# Side-chain swaps in a minibinder against a DUF6933 protein

The binder covers two kinds of surface on its target, a bacterial DUF6933 domain-containing protein: a helical face where tryptophans lie among acidic residues, and a loop with exposed hydrophobic side chains.

Target sequence: MLAIQCTKKLKDELKIEFEDKELYNVDPLYSWHSHLFKYGRMKCVVIMNTLTRYNFILVGLKSKDFKDYERIVLEAIRENLLLDGATDEMVEKYFDKINQIIYLPTSSRPVISQMNEVITTFTWWIEDSTVEEVNRKLNDHPMLTLPKIYSGISMMDELNNL

The starting minibinder, 91 residues long: SKKHRKEKKILLQLAIQNGALSEEEVGKSLDGKPFIVKQKDLDEVNKKIDIDEFLKVEKDYEEFAKAKNKDKKEFEKLSKKFKEQVDKYFK

Computed backbone of the complex, before any changes:
Amino acid sequence: MLAIQCTKKLKDELKIEFEDKELYNVDPLYSWHSHLFKYGRMKCVVIMNTLTRYNFILVGLKSKDFKDYERIVLEAIRENLLLDGATDEMVEKYFDKINQIIYLPTSSRPVISQMNEVITTFTWWIEDSTVEEVNRKLNDHPMLTLPKIYSGISMMDELNNL
Amino acid sequence: SKKHRKEKKILLQLAIQNGALSEEEVGKSLDGKPFIVKQKDLDEVNKKIDIDEFLKVEKDYEEFAKAKNKDKKEFEKLSKKFKEQVDKYFK
Repeated sequence: MLAIQCTKKLKDELKIEFEDKELYNVDPLYSWHSHLFKYGRMKCVVIMNTLTRYNFILVGLKSKDFKDYERIVLEAIRENLLLDGATDEMVEKYFDKINQIIYLPTSSRPVISQMNEVITTFTWWIEDSTVEEVNRKLNDHPMLTLPKIYSGISMMDELNNL
Repeated sequence: SKKHRKEKKILLQLAIQNGALSEEEVGKSLDGKPFIVKQKDLDEVNKKIDIDEFLKVEKDYEEFAKAKNKDKKEFEKLSKKFKEQVDKYFK
């Protein structure tokens, strides 16, 4: 199973109900924090893995995209992992364990703080870069709260151990 | 003692890099879980880093990154300097 732990702003946009976290044993590698923010007129979502802090930003989401959010998120995870050097085999092993999606409230203050830092970095970089260029750099930026410092390395190491 | 706690955090992360501690052990210490880190291990790691310079560079970056209405060129300069400091000790 995969858990989407989302902020209230995102929950309200998705029009979903949270599950009771006590009914589930969620592996942090299969948990992603998500937060809705605006950049100019665009609705954007930062998505961050709860365990590894591997992250990327979806930009310019429309109402129809939020109605199809689960498909968009799963495809975005797959695509970003491949672009950041995951093999097809690594990605297949990861997705083989995902048979449903549940929504939970956010649970990690350090992850929320890091999502806010990522949003700030995005606002600086996007002025001179494409969204794709920004997303390719986000996981090579130091996060001193991580034991291995870099979320890209952390995520690839976890996928290699599947 | 806020500066001291931050120094310990950096030294514990460097201890992972050097193989003196595991990721689990450092995670427990950073999260405030019960774990006793030997001072000898921290002292050995501290010899390998100019911790005062590292903390100054990190502080300059963090304060600038949180500020509004600042020069993007200066942000990029400080971000690069911070990444260079981290790469020096952790890559």

Every gain, loss and neutral result below is a computed estimate rather than a measurement, as is every structure. Each trial alters the parent sequence, meaning the best binder so far, and is judged against it.

## Trial 1: E23->L

Q: What happens with E23->L, in a binder loop?

A: Predicted binding is reduced. E23 forms a salt bridge with target K148, which leucine cannot do. That may explain the loss, though the variant cannot be placed reliably. E23 stays.

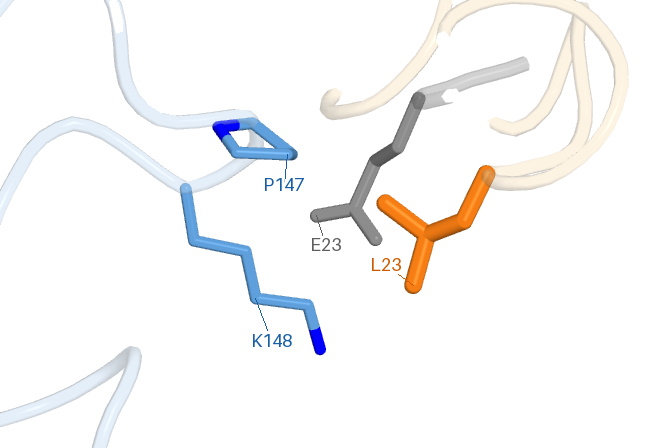
E23->L near target P147 and K148, with the old side chain gray, the new one orange and target residues blue. The close-ups each come from a single predicted structure, whose polar contacts are dashed; only those that persist from model to model count as bonds in the text.

## Trial 2: F75->V and K83->F

Q: How do F75->V and K83->F fare together in helix 4?

A: They are predicted to destabilize the complex greatly, and both are dropped. In the parent sequence, F75 rests against target W124, while K83 pairs with target D140. The swaps remove a ring and a charge at once and leave no dependable model, so neither can be singled out.

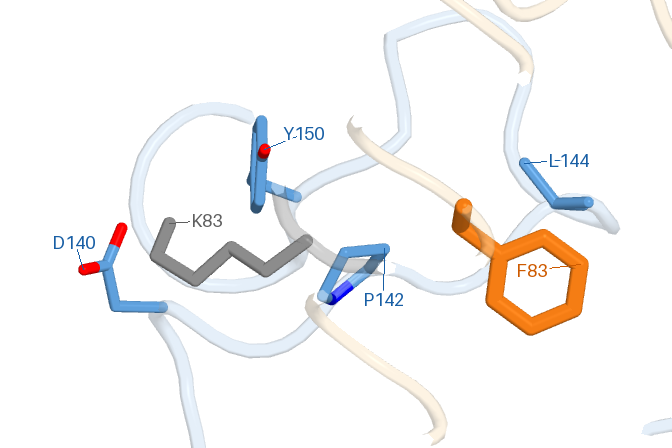
K83->F laid onto the earlier pose, with target D140, P142, L144 and Y150.

## Trial 3: A65->I

Q: What does A65->I do in helix 3?

A: Predicted binding is improved, and I65 joins the parent sequence. Alanine only grazes target T120 and W124, whereas isoleucine packs against T120, probably filling spare room. Binder F75 and V86 also gain contacts with target W125 and L144, respectively.

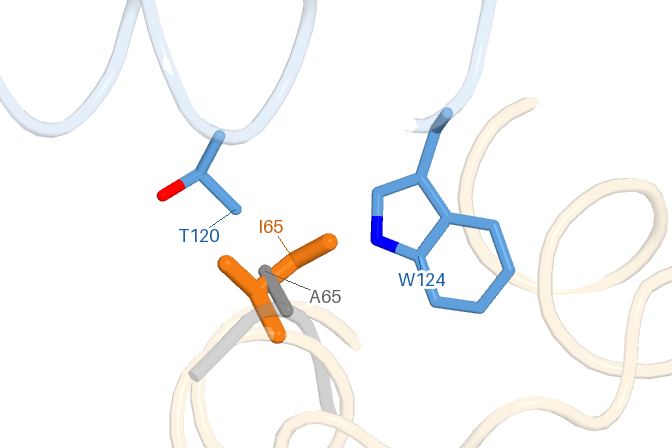
A65->I beside target T120 and W124.

## Trial 4: D87->E

Q: Does D87->E, in helix 4, make a difference?

A: Its predicted effect is strongly negative, so D87 remains. The aspartate hydrogen-bonds to target Y150. Glutamate keeps the charge but may be too long for that geometry, although the variant's placement is too uncertain to tell.

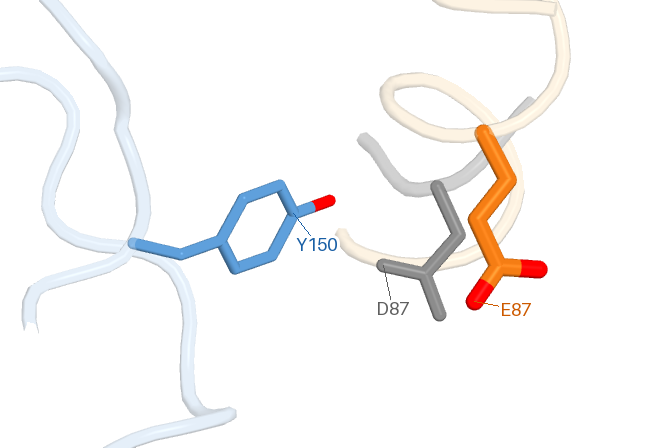
D87->E laid onto the earlier pose, beside target Y150.

## Trial 5: E58->Y and E62->K

Q: What follows from E58->Y and E62->K in helix 3?

A: The pair is predicted to stabilize the complex, and both carry forward. Y58 lies against target L144, as E58 does. E62 has no steady partner, but K62 forms a salt bridge with target E117. The binder also shifts, and its K8 takes over from Q13 in bonding to the backbone of target L144 and L146. This trial alone cannot divide the credit.

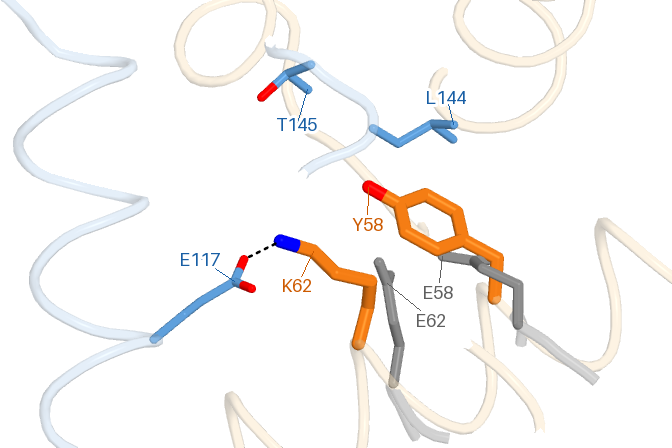
E58->Y and E62->K with target E117, L144 and T145.

## Trial 6: K62->E

Q: What if K62->E restores the glutamate while Y58 stays?

A: Predicted binding is sharply reduced. The salt bridge to target E117 gives way to two neighboring negative charges, which presumably repel. This isolates the lysine's value in the current background, and K62 is retained.

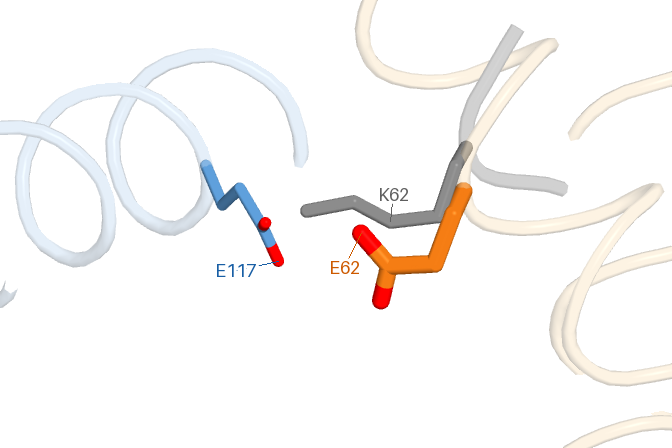
K62->E beside target E117.

## Trial 7: N69->R and D87->W

Q: How does the loop swap N69->R combine with D87->W in helix 4?

A: The predicted effect is very negative, and neither is kept. N69 merely brushes target W124, while R69 packs there and bonds to target E117, T121 and W125. W87 lies against target K148 and I149 but gives up the hydrogen bond to Y150, and binder K83 loses its bonds to target D140. Those losses may outweigh the new contacts.

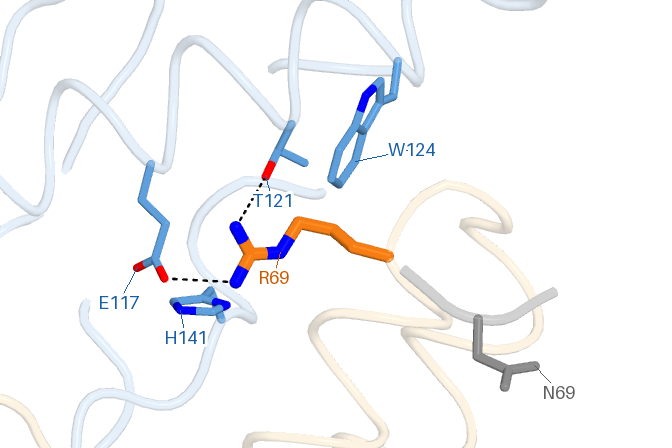
N69->R with target E117, T121, W124 and H141, the old binder laid onto the new pose.

## Trial 8: F75->W and F90->I

Q: What comes of F75->W and F90->I in helix 4?

A: A large destabilization of the complex is predicted, so both phenylalanines stay. F75 sits against target T121 and W124, and F90 against target I149. Tryptophan might crowd the first site, or isoleucine underfill the second, but no trustworthy structure settles it.

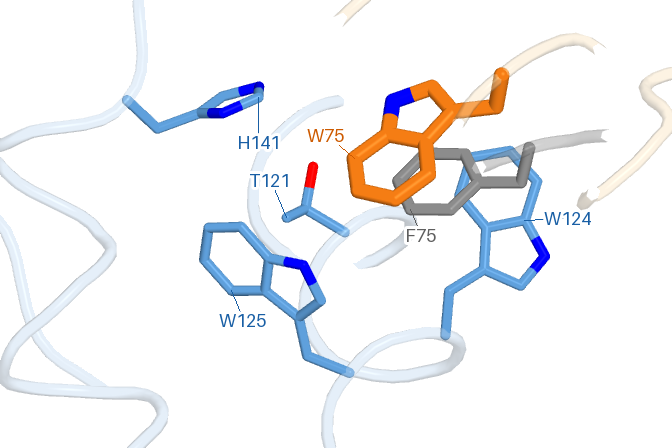
F75->W among target T121, W124, W125 and H141.

## Trial 9: K62->F

Q: What does K62->F do in helix 3?

A: Predicted binding is greatly reduced, and the swap is discarded. Phenylalanine still touches target E117, and binder Y61 gains a hydrogen bond to it, but the salt bridge is gone. Packing apparently cannot replace the charge.

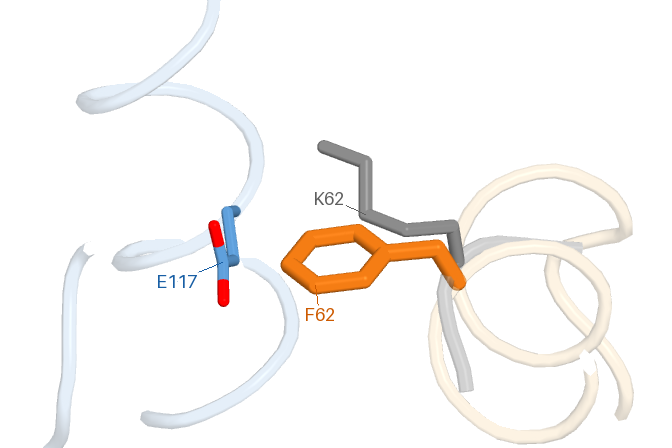
K62->F next to target E117.

## Trial 10: D71->S and K72->Q

Q: What about D71->S and K72->Q, where a loop enters helix 4?

A: Together they have a strongly negative predicted effect and are set aside. D71 hardly reaches target W124, whereas K72 leans on it and pairs with target D128. Losing the lysine is the likelier cause, but the swaps are not separated and the variant's position is unresolved.

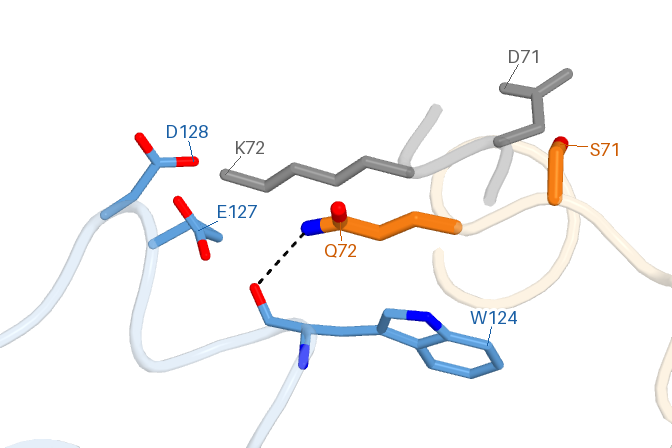
D71->S and K72->Q with target W124, E127 and D128.

## Trial 11: E25->L and Y61->D

Q: How do E25->L in a loop and Y61->D in helix 3 fare?

A: They are predicted to destabilize the complex severely, leaving the parent sequence as it is. E25 hydrogen-bonds to target S113, and Y61 to target H141. Leucine cannot make the first bond, and aspartate may be too short for the second. Without a reliable model, either could be responsible.

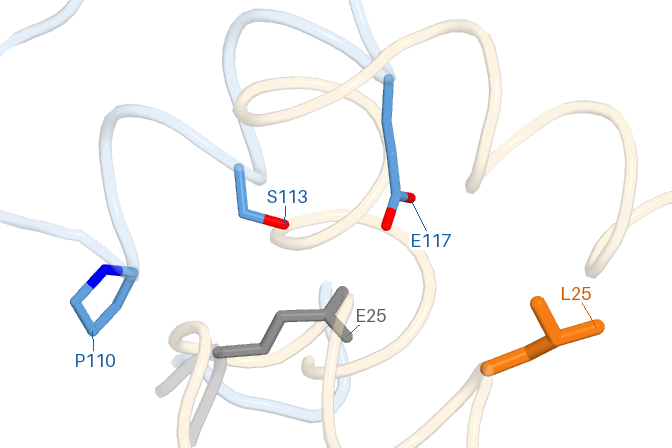
E25->L laid onto the earlier pose, with target P110, S113 and E117.

## Trial 12: E76->D

Q: Does E76->D, in helix 4, make a difference?

A: Its predicted effect is positive, and D76 enters the parent sequence. Both acids lie near the like charge of target D128, so their own contacts do not explain the gain. The benefit may be indirect, since binder K72 now bonds to the backbone of target W124 and packs against D128.

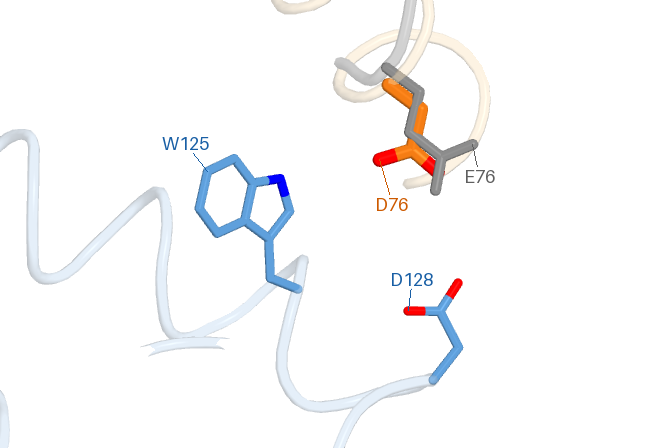
E76->D near target W125 and D128.

## Trial 13: L21->Y and K62->L

Q: What results from L21->Y in a loop and K62->L in helix 3?

A: Predicted binding is much reduced, and neither carries forward. Y21 keeps the leucine's contact with target T145 and adds a hydrogen bond to target E117, which L62 scarcely reaches. The lost salt bridge fits the earlier results at 62, though Y21 may contribute.

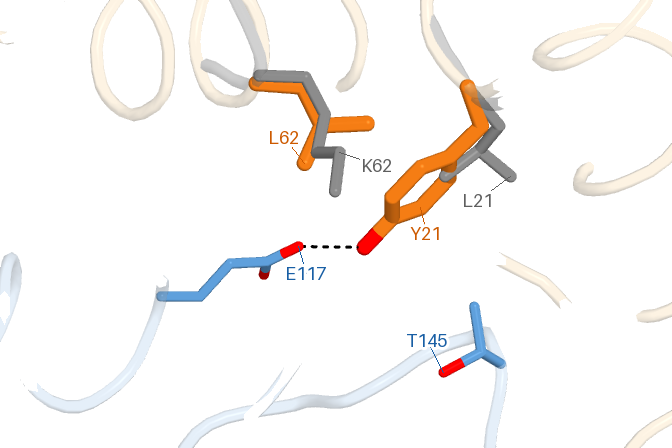
L21->Y and K62->L with target E117 and T145.

## Trial 14: S29->H and K62->V

Q: And the loop swap S29->H, together with K62->V?

A: The predicted effect is negative, so both are dropped. H29 touches target T145 but lacks the serine's hydrogen bond to its backbone, and V62 loses target E117. Binder E24 and E25 also lose their bonds to target R109 and S113. Any of these losses could matter.

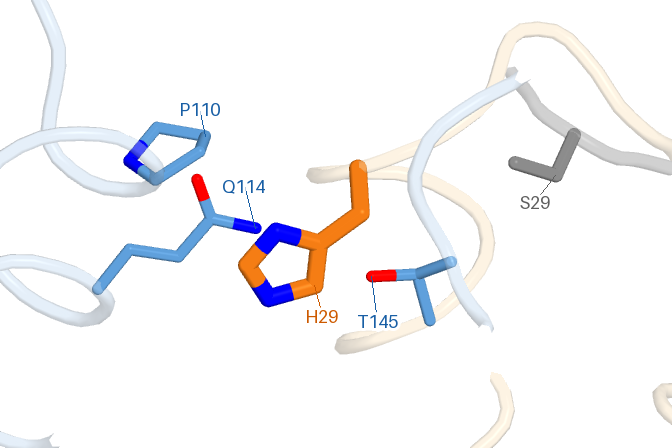
S29->H with target P110, Q114 and T145, the old binder laid onto the new pose.

## Trial 15: E24->D

Q: What does E24->D do in its loop?

A: Predicted binding is essentially unchanged, and E24 stays. Either acid packs against target R109 and forms a salt bridge, suggesting that this site tolerates both lengths.

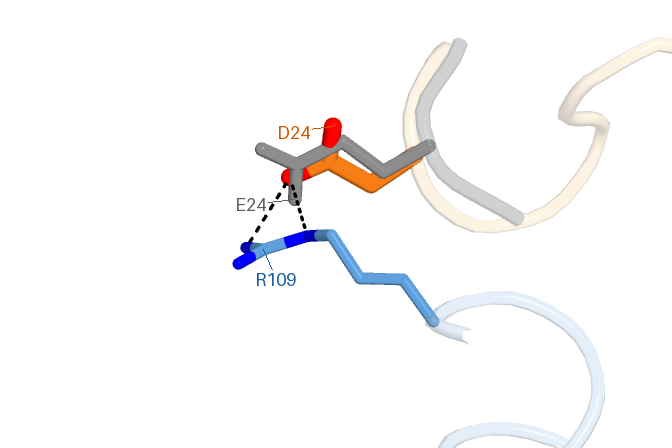
E24->D beside target R109.

## Trial 16: F75->V

Q: How does F75->V behave alone in helix 4?

A: It is predicted to destabilize the complex and is not kept. Valine still meets target W124 but loses T121, probably through its shorter reach. The drop is milder than in trial 2, hinting that K83->F adds harm there, although the parent sequences differ.

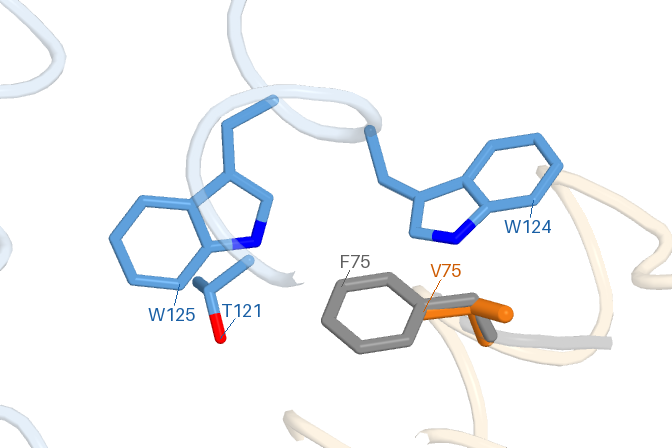
F75->V with target T121, W124 and W125.

## What this target wants

The best design carries E58->Y, E62->K, A65->I and E76->D. Its interface is modelled with confidence, and its predicted binding is greatly improved over the start.

Its sequence: SKKHRKEKKILLQLAIQNGALSEEEVGKSLDGKPFIVKQKDLDEVNKKIDIDEFLKVYKDYKEFIKAKNKDKKEFDKLSKKFKEQVDKYFK

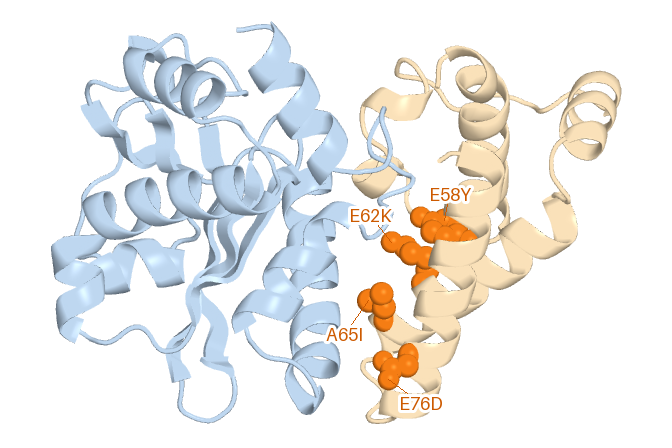
The whole final complex, target pale blue and binder pale orange, with side chains that differ from the start as orange spheres.

Against the target's helical face, the predictions most clearly favor lysine at binder position 62, opposite target E117. They also favor isoleucine over alanine at 65, against target T120, and phenylalanine at 75, against target T121 and W124. Near target D128, they prefer aspartate to glutamate at 76 and, less certainly, lysine at 72. Either acid serves at 24, facing target R109.

Along the target's loop, the favored model covers P142, L144 and I149 with binder F54, Y58, F82, V86 and F90, while binder K8 bonds to the loop's backbone. Binder Y61, K83 and D87 make polar links to target H141, D140 and Y150, respectively, though only D87 is tested alone.

The predictions argue against removing the charge at binder position 62, lengthening D87, shrinking F75 or placing leucine at 23. Across these variants, they generally favor keeping salt bridges and hydrogen bonds over trading them for hydrophobic bulk.